# Nanobody substitutions against a TIGR04255 family protein

The nanobody covers a stretch of β-strands and adjoining loops on its target, a TIGR04255 family protein from an unclassified Methanohalophilus. The strands mix acidic and neutral polar side chains with a small hydrophobic patch, while the loops add arginines, more glutamates and exposed backbone. All structures and binding effects here are a prediction model's presumably reasonable guesses, not measurements.

Target sequence: MKYKSNYITHAICRINFPNILDFNQFNPPKSFQKDVSSDFPLTDVQDSDTSDDAKEWVFSDKKNTKIVAISNTYLQIEYTKYTTFERFYEGIKKIINTFTDLYHVKHIITTELRYINEIILREGNTFDWKNIIDDKLLFNSSNFVDESHSILRSMQTFEFMKNDNRIIFTFGTPNSEYPEPISRKEFLLDYNVSYDDLLEISDVFDKIKEFNEIISDMFENSIGDELRAKMGVIEND

Starting nanobody: QVQLQESGGGLVQAGGSLRLSCAASGNSADFFRMGWYRQAPGKEREFVAAISYNGVANYADSVKGRFTISRDNAKNTVYLQMNSLKPEDTAVYYCASPYTDYWGQGTQVTVSS

This is the structural model for those sequences.
């Protein structure tokens, strides 16, 4: 189902590959920078998230809505102003093809897609998510606490397999005002799907489509019709 | 590795101003909701301000109108502009990503009368 608006704060695609030696802190990735500079003119460097000895080079657009990070073992594409999967997917293909062609990366050892939704509502009772979030995501907290308890946060993480894909689903009321009791109507839906086995580059793109279908189906099963109305259903193609 | 580094604390006279900074290193998805929290001696840690990745902010009642939270996503940095400071604002101020439970070391703010 398509919507006029969304609650996605981050849409992230990540691939991991065997260590490449083409660039490092002493020979930075100038060619990649040049190849992406028209769309990603801003550059920064930080420590890799996988090793203290490796660097991560970050390339972003002027508004910081599209971010590409590269290191010797991974490439990550991140949109922080999400519109459609079609646009995200085209960006993913362009960046992955640019990088893998330049550095001759043949094998991908992990492929990952993640959508983070932060649902912040200003109206209604703080604890009443009925018809907004599916009851299956709300049931357990109501069985153990009542109005005499000050609830500080309520989060669950499920990790399971579907068609050889690993899914990590994190959801609940994380509370931006922690450690104060929950007083704001905030809900997190964080979907992370990965495939941890060898793929050729062309197969990576089909896996990303499959991951998007998995996450879209999970999202539709996570929400109620009141939230659909707030997002605005688009019925035409 | 996710790391949060606060700076900008210090001693200031009542009615004065300070600007705190929090530099975050690591994946930006771990920092989509960031905030400032404080703890005075002998008191529990309390909420000060939080900001979403898209700039939507919320504030504790005690600081509304005096403090402003902002962020520069290109620098992965969150700021707290503190104006019209009062002795009651004296505390250790922590930068945090409360959704992912990452906390900084804290920076001391002392407001003298």

Every substitution is in the binder. Each mutant is made from and compared with the reference, the best design so far, which is initially the starting nanobody.

## 1. What do N27L, V56F and Y99S do together?

The predicted effect is strongly negative. In the reference, Asn27 in CDR1 hydrogen-bonds to target Gln76, and Val56 in CDR2 grazes target Arg122. Tyr99 in CDR3 hydrogen-bonds to target Glu118 and rests against it, Pro174 and Ser176. The mutant cannot be placed reliably on the target, and no single substitution can be blamed.

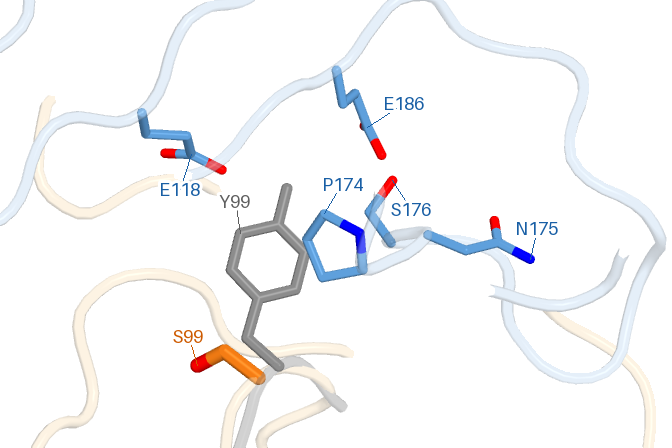
Y99S overlaid on the reference pose near target Glu118, Pro174 and Ser176, with the old side chain gray, the new one orange and target residues blue. Only one of the repeated predictions is pictured each time, with dashes for its possible hydrogen bonds; some don't hold up in repeat predictions, and the text doesn't count them.

## 2. How does S28Q fare in CDR1?

It is predicted to be harmful. Ser28 hydrogen-bonds to target Glu78, whereas glutamine only brushes target His10, Ile67 and Glu78. The binder also loses Gly26's backbone bond to target Gln46, Phe32's packing against target Glu118 and Arg33's salt bridge to target Glu186. The longer side chain may displace the loop.

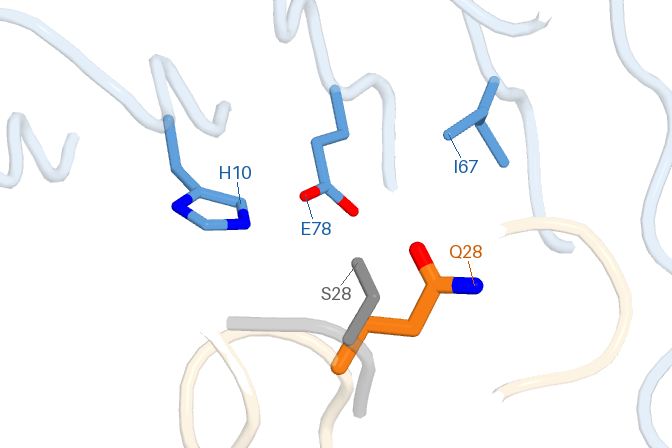
S28Q with target His10, Ile67 and Glu78.

## 3. What happens with Y99F?

This substitution is computed to be very unfavorable. Phenylalanine keeps the ring but lacks the hydroxyl that bonds to target Glu118, and no dependable binding arrangement emerges. Since nothing else changes, that hydroxyl appears to be an important anchor.

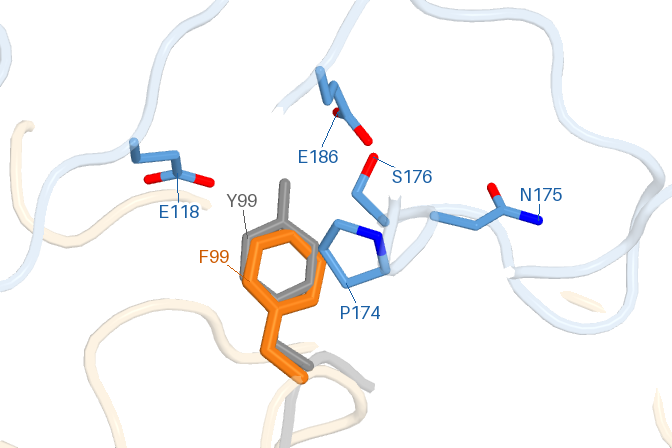
Y99F beside target Glu118, Pro174, Ser176 and Glu186.

## 4. What is the effect of S28L?

The predicted effect is negative. Leucine cannot reproduce serine's hydrogen bond and hardly reaches target Glu78. The Gly26 bond to target Gln46 and the Phe32 contact with target Glu118 disappear again. Both a polar and a nonpolar replacement fall short, suggesting that a small residue fits best here.

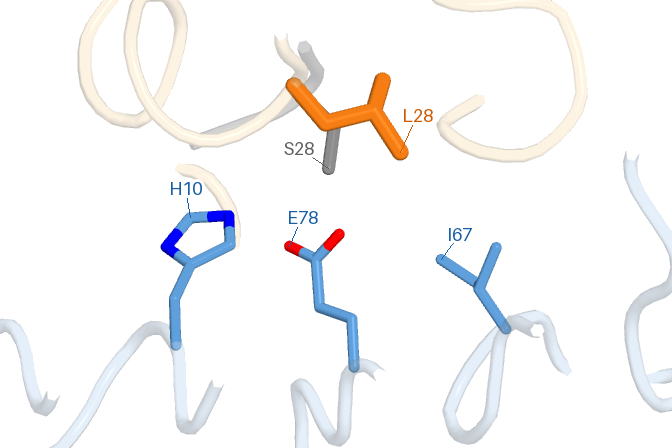
S28L among target His10, Ile67 and Glu78.

## 5. How does Y99R compare with the reference?

It is predicted to be very harmful. Arginine could in principle pair with target Glu118, tyrosine's partner, yet the mutant's position on the target is uncertain. A positive charge apparently cannot replace a rigid ring that lies against target Pro174 and Ser176 while presenting a hydroxyl.

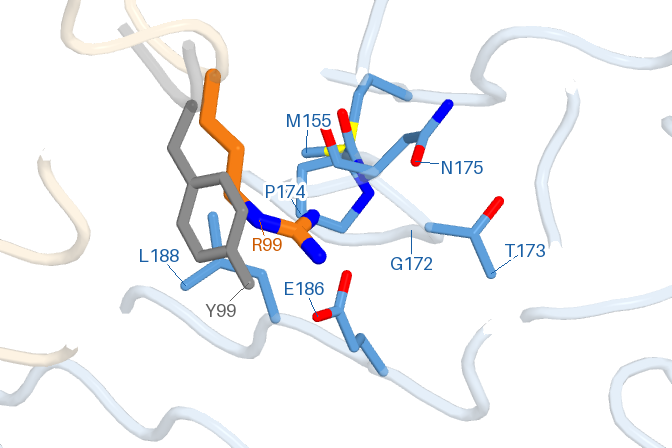
Y99R overlaid on the reference pose near target Met155, Pro174, Glu186 and Leu188.

## 6. What does D101F do in CDR3?

The change is computed to be unfavorable. Asp101 forms a salt bridge with target Arg153, and phenylalanine instead lies against that arginine. Aromatic rings can interact well with arginine, but here the charge pair seems to be worth more.

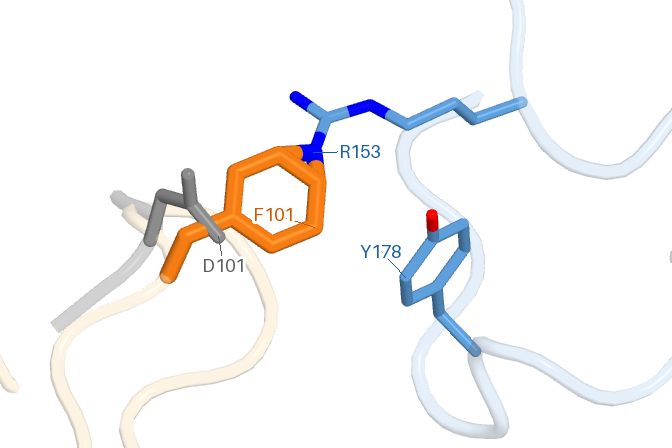
D101F with target Arg153 and Tyr178.

## 7. What follows from A50L in CDR2?

A large negative effect is predicted. Ala50 makes only glancing contact with target Ser176, and the leucine mutant has no reliably modelled complex. A larger, purely hydrophobic side chain may be a poor neighbor for this polar target loop.

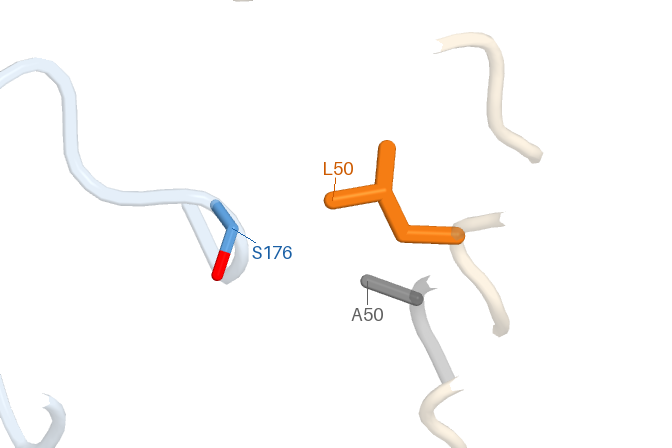
A50L next to target Ser176.

## 8. How does Y99K turn out?

Lysine is predicted to be very harmful, and the binding mode is left unresolved. Like arginine, it offers target Glu118 a charge on a flexible chain but gives up the ring. Taken with Y99F, this suggests that the site needs both ring and hydroxyl.

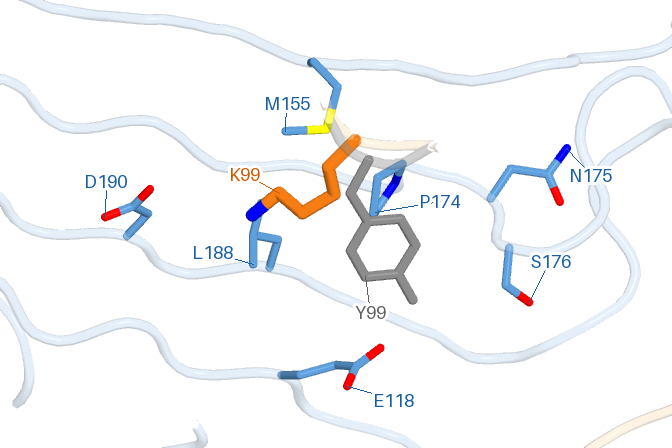
Y99K overlaid on the reference pose near target Glu118, Met155, Pro174 and Asp190.

## 9. What does R33F change in CDR1?

Its predicted effect is strongly negative. Arg33 forms salt bridges with target Glu118 and Glu186 and leans on Ser176, although it lies near the target's positive Arg184. Phenylalanine keeps only the Ser176 contact. Elsewhere, binder Ala50 and Tyr99 gain packing, while hydrogen bonds to target Gln46 and Asn64 vanish. Pairing with the acidic patch probably matters more than relieving the repulsion.

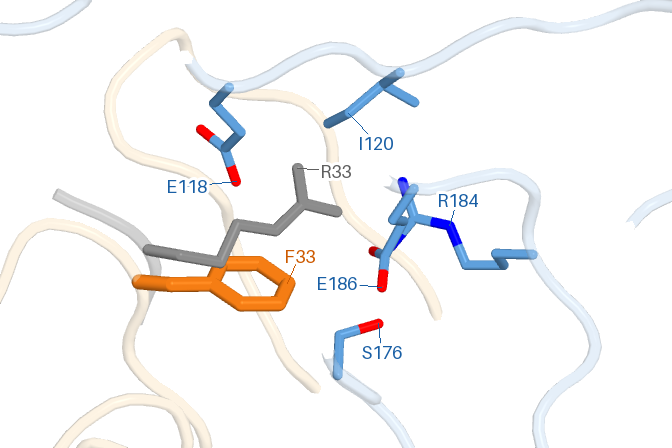
R33F with target Glu118, Ser176, Arg184 and Glu186.

## 10. What about R33Y?

This mutant is computed to be highly unfavorable, with no trustworthy placement on the target. Tyrosine can donate a hydrogen bond but lacks arginine's charge. Both aromatic replacements thus point to a need for a cation facing the target's glutamates.

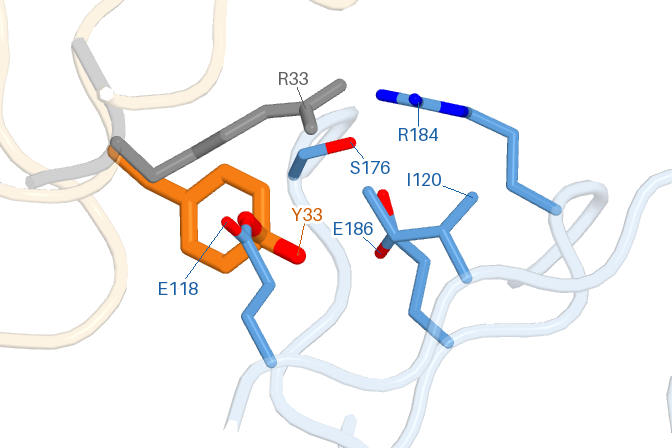
R33Y near target Glu118, Ile120, Arg184 and Glu186.

## 11. How does N58Y fare in CDR2?

It is predicted to do considerable harm. Asn58 hydrogen-bonds to target Ser176 and Glu177 and sits against Arg184. The mutant's contacts cannot be assigned with confidence, but a ring plausibly fails to reproduce the bonding geometry of the compact amide.

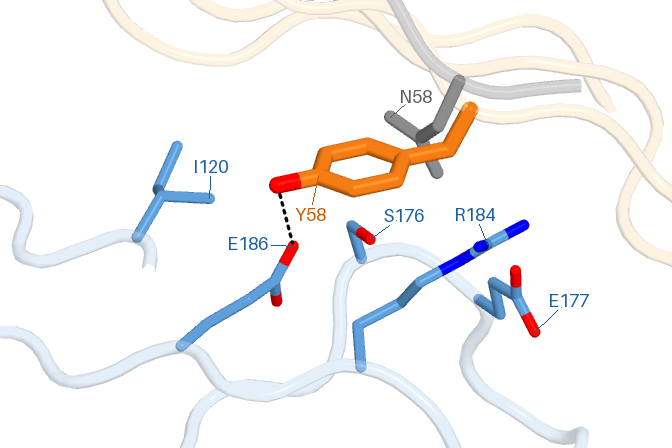
N58Y beside target Ser176, Glu177 and Arg184.

## 12. What comes of combining S28N, F32R and N58Q?

The combination is computed to be very unfavorable and yields no convincing complex. It alters Ser28, which bonds to target Glu78, and Asn58, which bonds to target Ser176 and Glu177. It also puts a charge where Phe32 in CDR1 covers target His10, Ile116, Glu118 and Leu188. The individual contributions cannot be separated.

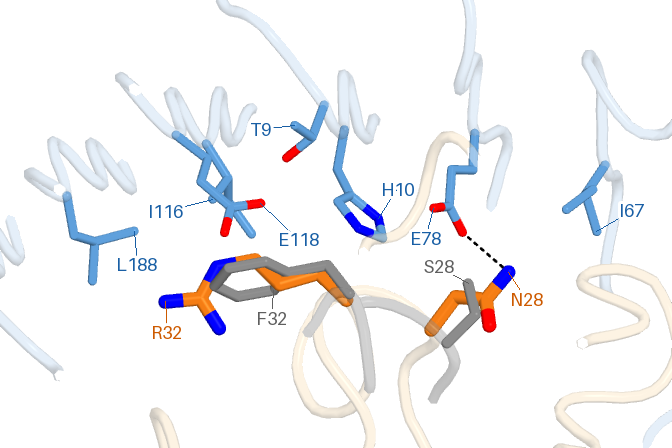
F32R and S28N with target His10, Glu78, Ile116, Glu118 and Leu188.

## 13. What is the result of N58W?

The predicted effect is negative, though milder than with tyrosine. Tryptophan lies against target Ser176, Glu177 and Arg184 without asparagine's hydrogen bonds. Binder Asp30 gains a salt bridge to target Arg114 and Tyr99 a bond to target Glu186, while Gly26 loses its bond to target Gln46. The new contacts may partly offset the missing amide.

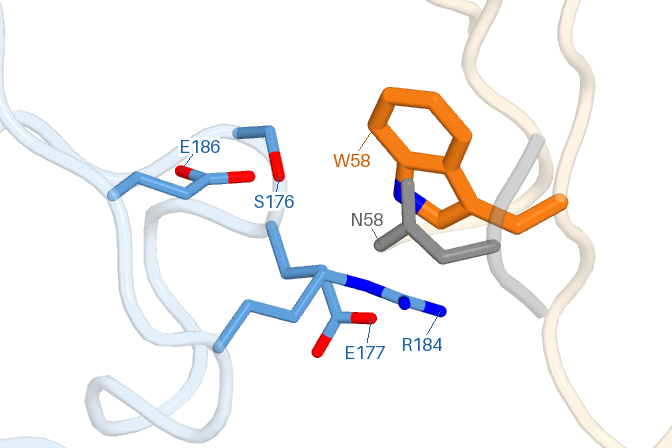
N58W among target Ser176, Glu177, Arg184 and Glu186.

## 14. What does P98A do in CDR3?

Alanine is predicted to be very harmful, leaving the binder without a well-defined placement. Pro98 rests on target Ser176 and bonds through its backbone to target Arg153. Alanine could make the same backbone bond, so the proline ring probably contributes through packing or by shaping the loop beside Tyr99.

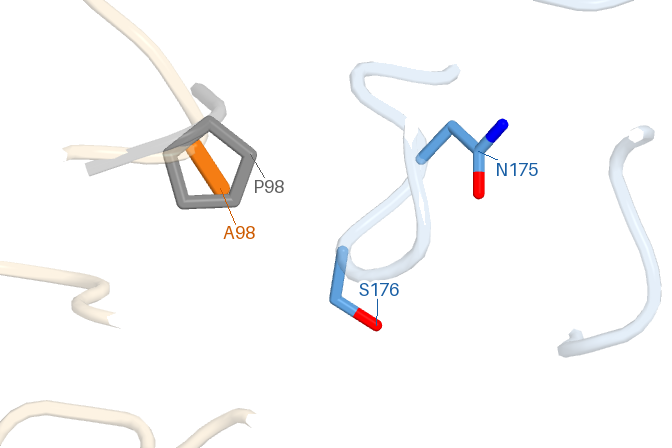
P98A with target Asn175 and Ser176.

## 15. How does G26T fare in CDR1?

The predicted effect is positive, and this mutant becomes the reference. Glycine's backbone bond to target Gln46 gives way to light contact with target Gln46 and Asp47, which does not itself explain the gain.

Elsewhere, binder Asp30 forms a salt bridge with target Arg114, and Tyr99 adds packing against target Asn175 and a bond to Glu186. The binder gives up Ser28's bond to target Glu78, Phe32's contact with target His10 and Asn73's backbone bond to target Asn64. Threonine restricts the backbone more than glycine and may settle CDR1 into a better overall position.

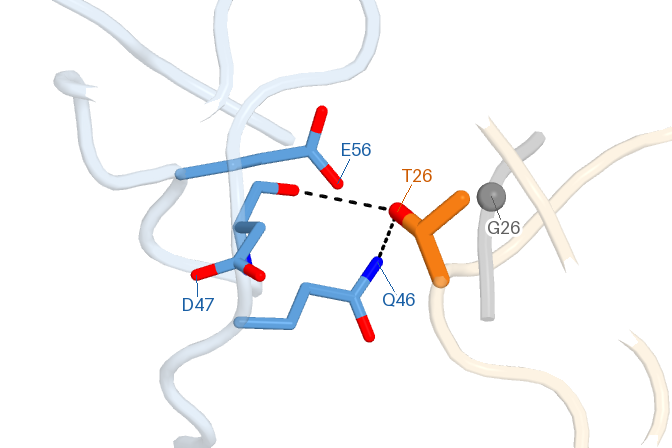
G26T near target Gln46, Asp47 and Glu56.

## 16. What happens when N27Y, A50N and Y53R are added?

Together they are predicted to be helpful, and all three join Thr26 in the reference. Asn27 by now only skims target Gln46 and Glu78, whereas Tyr27 lies against target Gln76 and hydrogen-bonds to it. Asn50 bonds to the backbone of target Ser176, which the similarly sized leucine side chain could not do.

In CDR2, Arg53 keeps tyrosine's contact with target His10 but trades those with target Thr80 and Asn64 for a salt bridge to Glu78. Binder Asn54 gains contact with target Thr9 and Thr80, while Phe32 regains target His10 and leaves Glu118. Better polar matching is a plausible explanation, but the credit belongs to the set.

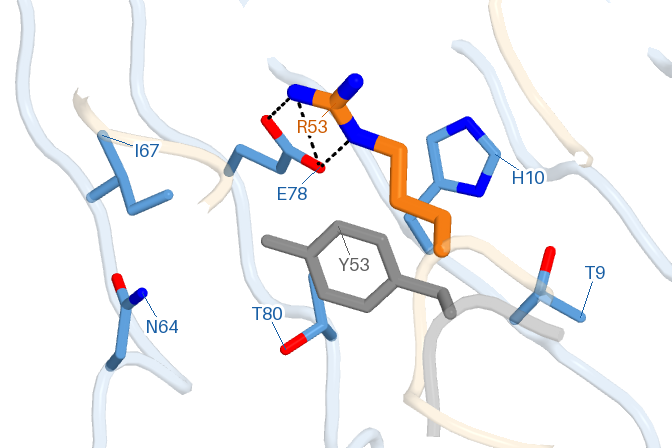
Y53R with target His10, Asn64, Glu78 and Thr80.

## 17. What is the effect of F32T?

It is computed to be favorable and is kept. Phe32 spans target His10, Arg114, Ile116 and Leu188, while the smaller threonine sits against target Thr9 and His10. Binder Arg33 now presses against target Glu118, and Arg53 against target Glu78, although Asn54 loses contact with target Thr80. Removing the ring may let the arginines settle closer to their acidic partners.

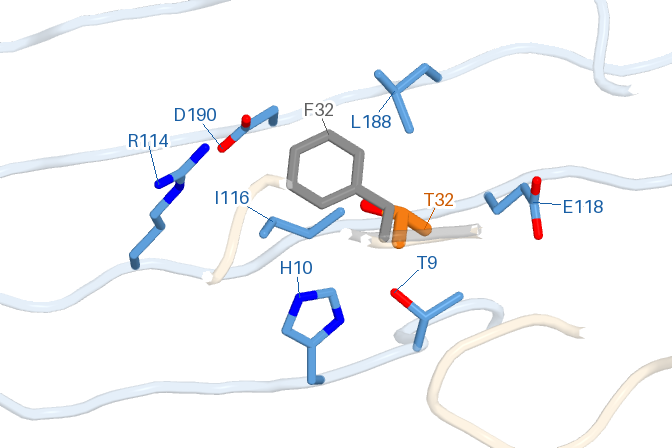
F32T among target Thr9, His10, Arg114, Ile116 and Leu188.

## What does this target want from a binder?

The best design carries G26T, N27Y, F32T, A50N and Y53R. Their combined predicted effect relative to the start is strongly positive, and the interface is modelled with confidence.

Final nanobody: QVQLQESGGGLVQAGGSLRLSCAASTYSADFTRMGWYRQAPGKEREFVANISRNGVANYADSVKGRFTISRDNAKNTVYLQMNSLKPEDTAVYYCASPYTDYWGQGTQVTVSS

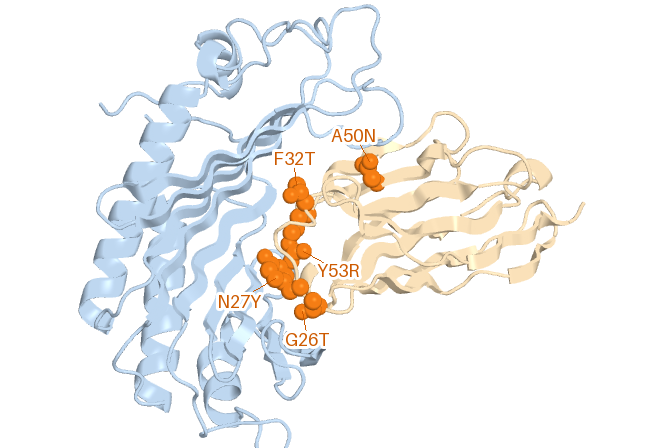
The whole final complex, with the target pale blue, the binder pale orange and side chains that differ from the start as orange spheres.

Along the target loop around Ser176, the predictions favor a binder with Pro98, Tyr99 and a compact amide at position 58. Tyr99 appears to need both its ring for that loop and its hydroxyl for target Glu118. Complementary charges are also favored: binder Arg33 with target Glu118, binder Asp30 with target Arg114, and aspartate over phenylalanine at 101, although its salt bridge is not among the final contacts.

In CDR1, threonine is favored at 26 and, in the later design, at 32, so covering the hydrophobic patch with Phe32 seems unnecessary. Binder Tyr27, Asn50 and Arg53 are supported only as a group. In the final model, Tyr27 and Arg53 both engage target Glu78, and Asn50 bonds to the backbone of target Ser176.

The predictions disfavor replacing Pro98 or Tyr99, placing aromatic rings at 33 or 58, enlarging Ser28 and putting leucine at 50. On this surface they generally prefer a well-placed charge or hydrogen bond to added hydrophobic bulk.